Scientist: The target is an HPt domain-containing protein from unclassified Elusimicrobiota: MIPSDDPEAELMALYRAESRDALRAAGRRLNSLRKAGKARKAGLLNGLRAAGHRLKGSGGTYGLDEVSRLGAALETMMKAALAGQRPLDAAPSAGGKRRRPGDGVPLDAVFRAEVRGLLDSLLAAFRP

The starting minibinder is: MEFSKEIREAIRKFQAEVVKLKRDIDDPEVKKFLRRMFQELVSGDISLKELEEELRKYAKQNAKPHRRFFRRVLELLRKLIKKE

Computed backbone of the complex, before any changes:
Amino acid sequence: MIPSDDPEAELMALYRAESRDALRAAGRRLNSLRKAGKARKAGLLNGLRAAGHRLKGSGGTYGLDEVSRLGAALETMMKAALAGQRPLDAAPSAGGKRRRPGDGVPLDAVFRAEVRGLLDSLLAAFRP
Amino acid sequence: MEFSKEIREAIRKFQAEVVKLKRDIDDPEVKKFLRRMFQELVSGDISLKELEEELRKYAKQNAKPHRRFFRRVLELLRKLIKKE
């Protein structure tokens, strides 16, 4: 039950609903990243970056500091990926380049799991 | 691009007034436009002055039936800009 005459409560409800929708869209972008070609990967990453940027800026306005922190982390990860600083290619690279703990897990899957974790934490921050 | 705590509070109050005025608007395109503008403002992508320009342009091109609403919103925004 929401008071219909409280515009500040209505504003917060709108912000939370829109942010959850943006996070679901971000999740769909992440899911698409695995099989996307190079040009589409850049577009998907930029969409994720933009979502992070908006959450970074808006969280503080609505008193949700964790949203700002997690949004900034998402934006930073996407900027790094767009700059070629994160592995985006699927495991079929013939080189098998992993030398780190977690051998046998593709590097792009590690990246996607990290992004998924941020998105899940952001969604949790918007639960009632 | 980062607003001070005082300005962020003023932005929230401005947004709440717009939410109140928007209750009389039944046009989904106007609501979509306003939602986008609020997102851009609170994310720091546009300044208050840039928001004023976007509102004036939209009202001129797309919102003749909502002329009173946009006039009131612009009045509130101009007061906020002067406080800044």

All structures and rankings here are computed predictions, with no experimental measurement behind them.

How does the binder fare with R8N?

Colleague: It ranks about the same, so the starting design remains the template. R8, on the binder's first helix, rests against target G60 and T61. Asparagine hydrogen-bonds to both, but binder R23 loses a hydrogen bond to the backbone of target S4, and the changes may offset each other.

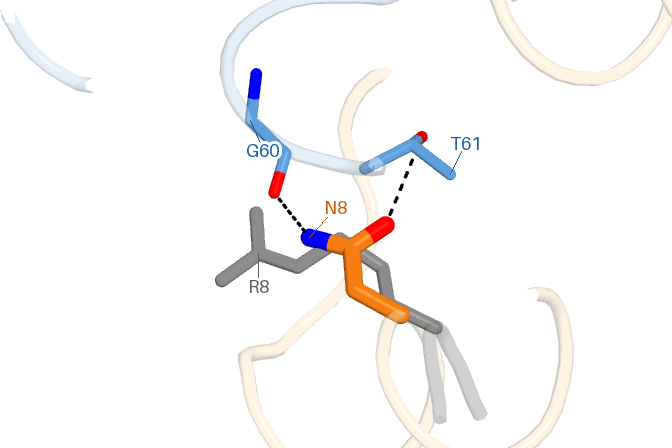
R8N beside target G60 and T61, with the old side chain gray, the new one orange and target residues blue. Only one of the repeated predictions is pictured each time, with dashes for its possible hydrogen bonds; the text counts only contacts that most of the models share.

Scientist: What about R23S, farther along that helix?

Colleague: That ranks far worse. R23 forms a salt bridge with target E10, touches D5 and bonds to the S4 backbone. The serine variant cannot be placed reliably, plausibly because it lacks the reach and positive charge this acidic patch favors.

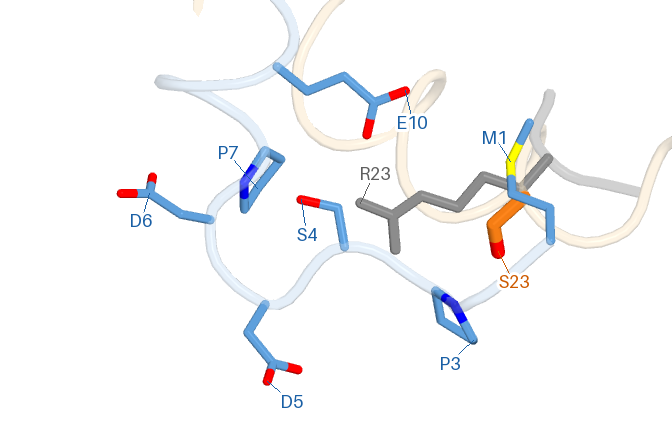
R23S near target S4, D5 and E10.

Scientist: And Q15Y+R35Q, one substitution on each of the first two helices?

Colleague: The pair ranks much worse. Tyrosine keeps Q15's contact with target L11 but loses its hydrogen bond to target Y62. At binder position 35, a salt bridge to target E18 becomes a hydrogen bond from neutral glutamine. Either loss could matter.

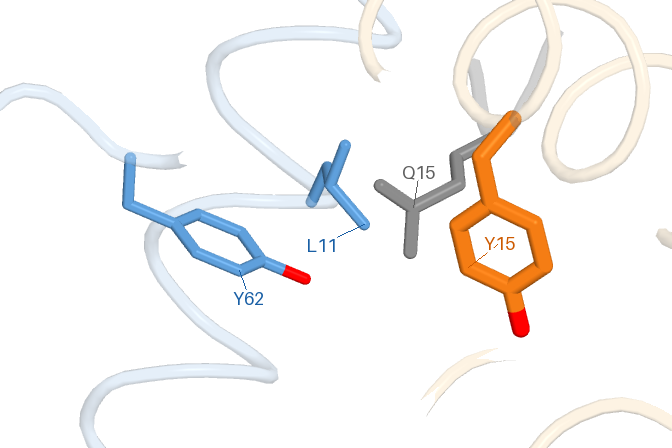
Q15Y beside target L11 and Y62.

Scientist: What does R23M do?

Colleague: It ranks far worse, with no dependable binding arrangement predicted. Methionine is long and flexible but cannot form a salt bridge with target E10, suggesting that length alone does not replace arginine.

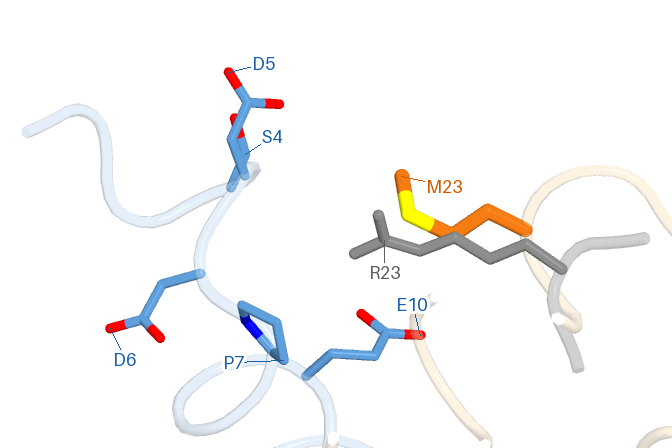
R23M near target S4, D5 and E10.

Scientist: How about A16Y+R23L?

Colleague: This variant ranks far worse, and its placement is uncertain. A large ring replaces the first-helix alanine lying against target P7 and E8, while leucine removes the charge facing target E10. Losing R23 could be sufficient, so this says little about tyrosine.

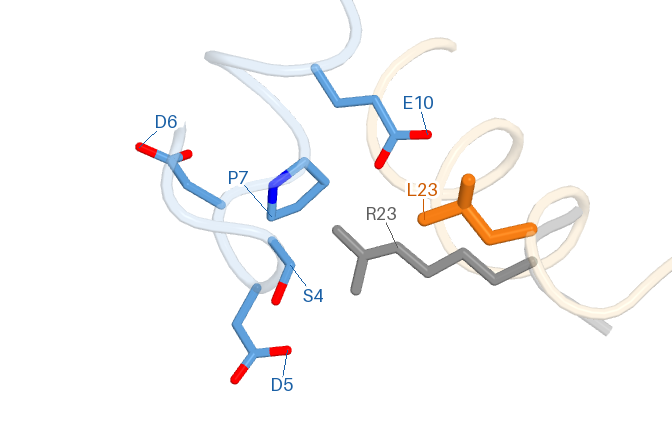
R23L, overlaid on the earlier design's pose, near target S4, D5 and E10.

Scientist: What happens with R8Q?

Colleague: It ranks better and becomes the template. Glutamine still sits against target G60 and T61, and binder K5 gains a salt bridge to target D65. A shorter, neutral neighbor may help that first-helix lysine reach its partner, although asparagine does not produce the same gain.

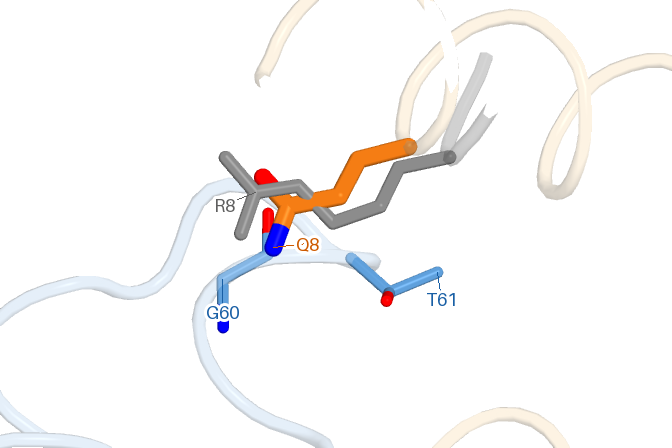
R8Q beside target G60 and T61.

Scientist: Where does Q15N+V42Y land?

Colleague: It ranks much worse, without a trustworthy model of the complex. V42, on the binder's second helix, nestles against target S58, T61 and Y62, where tyrosine may be too bulky. Shortening binder Q15 could also break its hydrogen bond to target Y62.

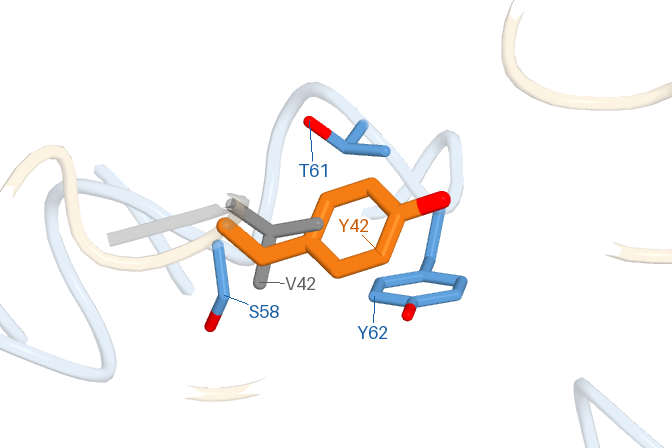
V42Y, overlaid on the earlier design's pose, with target S58, T61 and Y62.

Scientist: And Q8F+A16F?

Colleague: Together they rank far worse, leaving the binder's position unresolved. The rings might crowd target G60 and T61 at one site, or P7 and E8 at the other, but their effects cannot be separated.

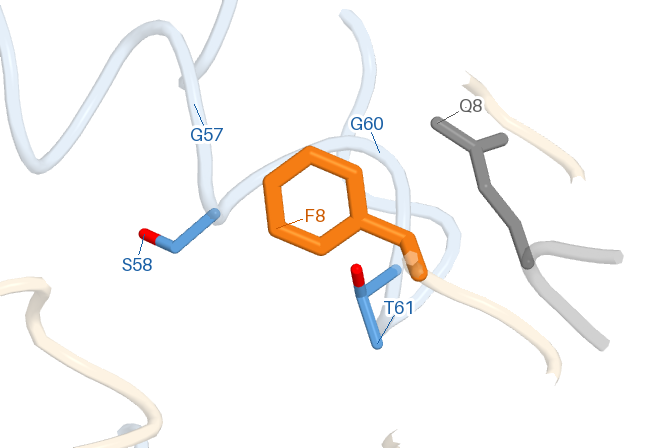
Q8F near target G57, S58, G60 and T61.

Scientist: How does R23M fare on the template carrying Q8?

Colleague: Again it ranks far worse and has no reliable placement. Here R23 bonds to the backbone of target D5 and pairs with E10. The added salt bridge from binder K5 apparently cannot compensate for losing those contacts.

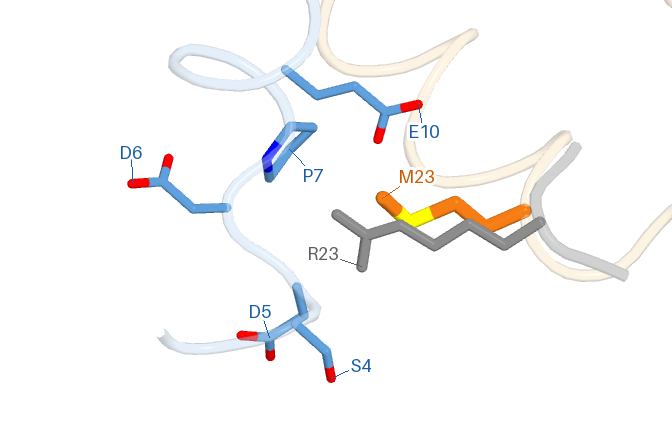
R23M beside target D5, P7 and E10.

Scientist: What about V42A?

Colleague: That ranks better and is carried forward. Alanine retains the contacts with target S58, T61 and Y62, while its backbone hydrogen bond moves from S58 to T61. Binder F38 also comes against target L11. The smaller side chain may let the second helix settle more snugly.

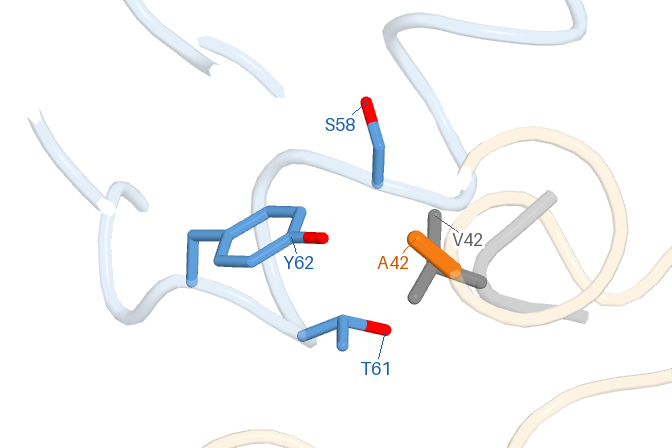
V42A against target S58, T61 and Y62.

Scientist: What comes of Q8H+S43Y?

Colleague: The variant ranks far worse, and how it would dock is unclear. Histidine replaces the glutamine beside target G60 and T61, and tyrosine replaces a second-helix serine touching target R54. Either rigid ring might fit poorly.

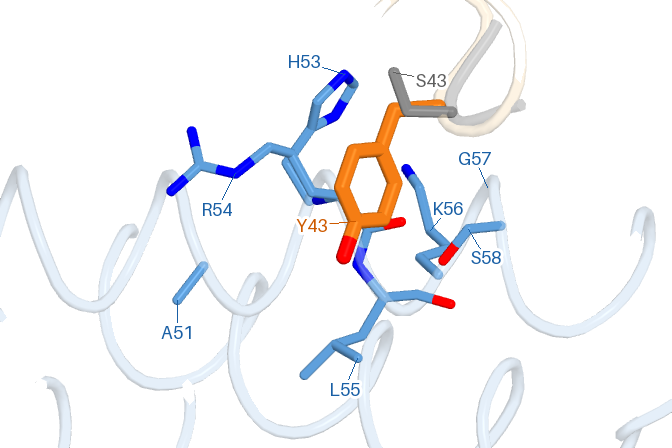
S43Y, overlaid on the earlier design's pose, near target H53, R54 and S58.

Scientist: And R12F+Q15M, both on the first helix?

Colleague: They rank better, and both join the template. Phenylalanine gives up arginine's hydrogen bond to the target T61 backbone and lies against E8, L11 and Y62. Methionine keeps the contact with target L11 and trades a hydrogen bond to Y62 for packing. Covering that leucine and aromatic ring with nonpolar side chains probably helps, though neither substitution can be credited alone.

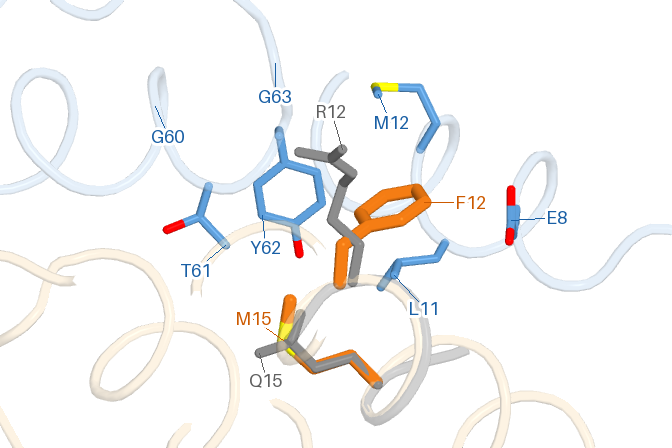
R12F+Q15M with target E8, L11, T61 and Y62.

Scientist: What does A16V change?

Colleague: The ranking hardly moves, so alanine stays. Valine touches the same target residues, P7 and E8. Binder K22 gains a salt bridge to target E10 and binder R23 meets target P7, but binder K13 loses its bridge to target E8, perhaps an even trade.

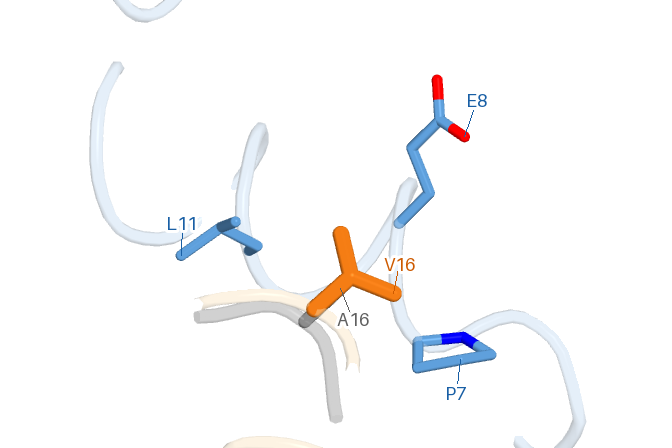
A16V beside target P7, E8 and L11.

Scientist: How about M15H?

Colleague: Histidine ranks worse. It still touches target L11 and restores a hydrogen bond to Y62, but methionine's packing against that ring goes. Binder F38 also loses target L11, and binder A42 loses target Y62. In this template, nonpolar contact seems worth more than the hydrogen bond.

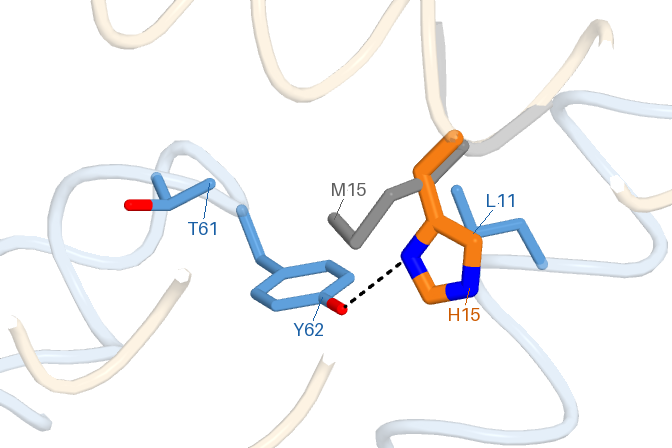
M15H near target L11, T61 and Y62.

Scientist: Where does K13R+A42S rank?

Colleague: About level with the template, so neither is kept. On the first helix, arginine only grazes target E8, where lysine makes a salt bridge. Serine, small like alanine, preserves the contacts with target S58, T61 and Y62 and the backbone bond to T61. The contacts do not explain why losing the bridge costs so little.

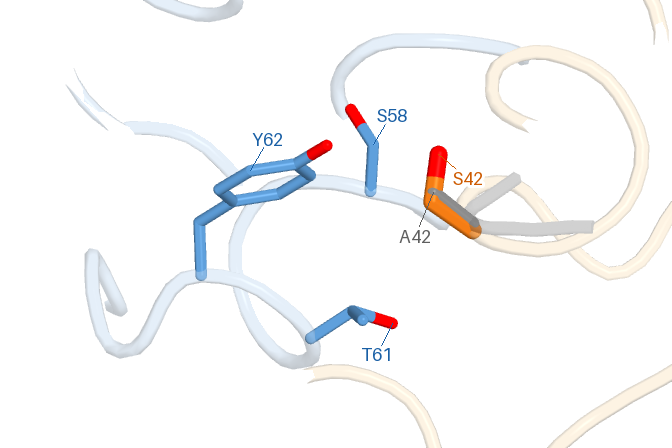
A42S against target S58, T61 and Y62.

Scientist: And Q8N+A16L?

Colleague: That combination ranks worse. Asparagine adds hydrogen bonds to target G60 and T61, and leucine stays against target P7 and E8. Binder K13 loses its bridge to target E8 as binder K22 gains one to target E10. A16V makes that same exchange without penalty, so the cause of the drop is unclear.

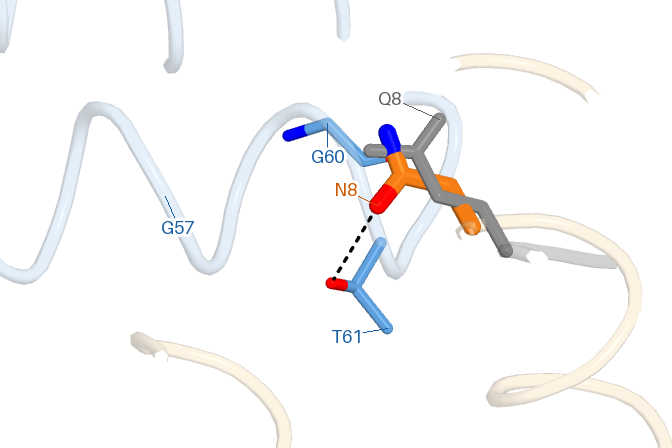
Q8N near target G57, G60 and T61.

Scientist: What happens with K5M+K20E?

Colleague: It ranks far worse, with no convincing docked structure. Methionine cannot keep the salt bridge to target D65. Binder K20, on the first helix, touches target P7, and reversing its charge may repel the acidic residues around that proline.

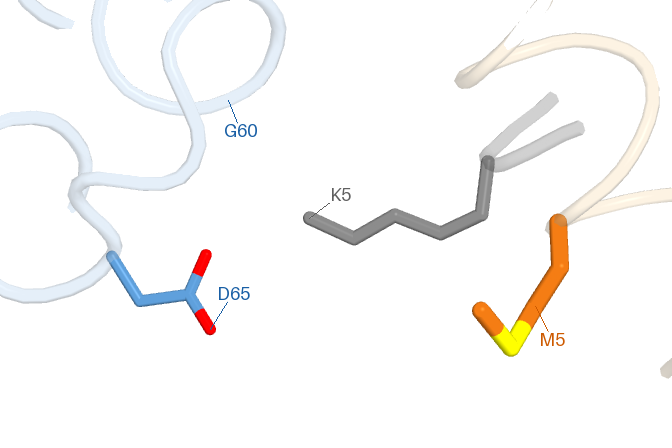
K5M, overlaid on the earlier design's pose, near target G60 and D65.

Scientist: How does A16F+D45I do?

Colleague: It ranks worse. In a binder loop, isoleucine exchanges D45's hydrogen bond to target H53 for contact with R54. Phenylalanine remains against target P7 and E8, with the same neighboring gains and losses as A16V, and binder Q39 gains packing against target E18. The lost hydrogen bond or the added bulk could be responsible.

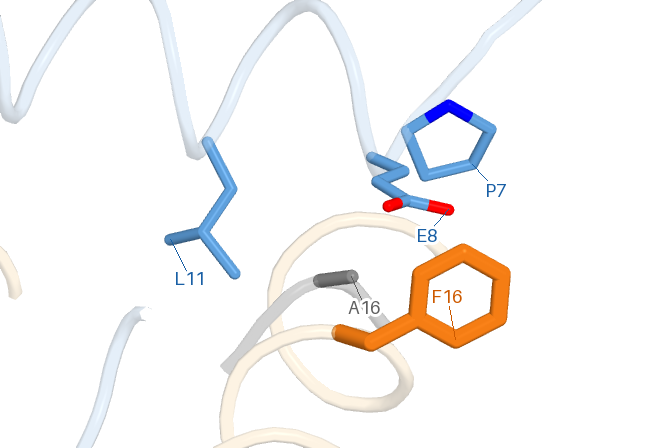
A16F beside target P7, E8 and L11.

Scientist: And R23M on the current template?

Colleague: It ranks far worse and cannot be positioned with confidence. The salt bridge to target E10 is R23's only contact here, which strengthens the inference that its charge matters.

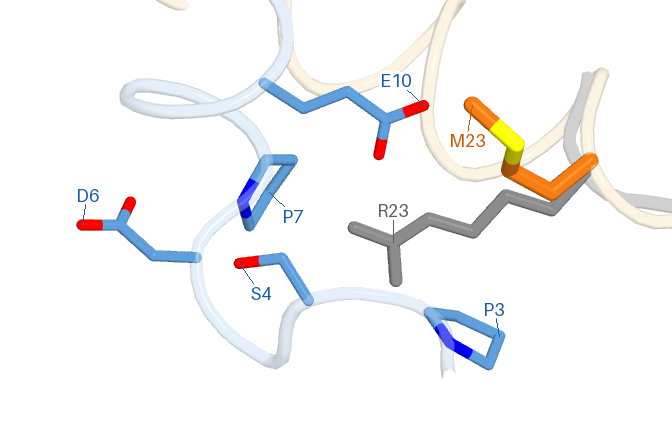
R23M, overlaid on the earlier design's pose, near target S4, P7 and E10.

Scientist: Which design is best overall?

Colleague: The one carrying R8Q+R12F+Q15M+V42A, which ranks far better than the start and has a confidently predicted interface: MEFSKEIQEAIFKFMAEVVKLKRDIDDPEVKKFLRRMFQELASGDISLKELEEELRKYAKQNAKPHRRFFRRVLELLRKLIKKE

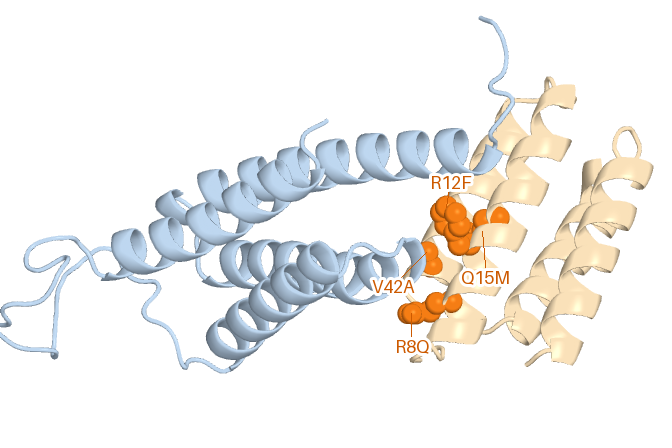
The final complex, with the target pale blue, the binder pale orange and side chains that differ from the start as orange spheres.

Scientist: So what does this target want from a binder?

Colleague: The predictions favor a nonpolar center, with binder F12, M15, V19 and F38 around target L11, and F12 and M15 also covering target Y62. They favor a small residue at binder position 42, alanine or valine at 16, and glutamine at 8, against target G60 and T61.

Around that center, the clearest preference is for binder R23 opposite target E10. The best model also pairs binder K5 and K13 with target D65 and E8, sets binder R35 and Q39 against target E18, and hydrogen-bonds binder D45 to target H53, though none of these is tested alone.

The predictions argue against removing the charge at binder position 23 or replacing M15 with histidine. Rings at 8, 16, 42 or 43 and an acid at 20 also look unfavorable, but that evidence comes only from paired substitutions.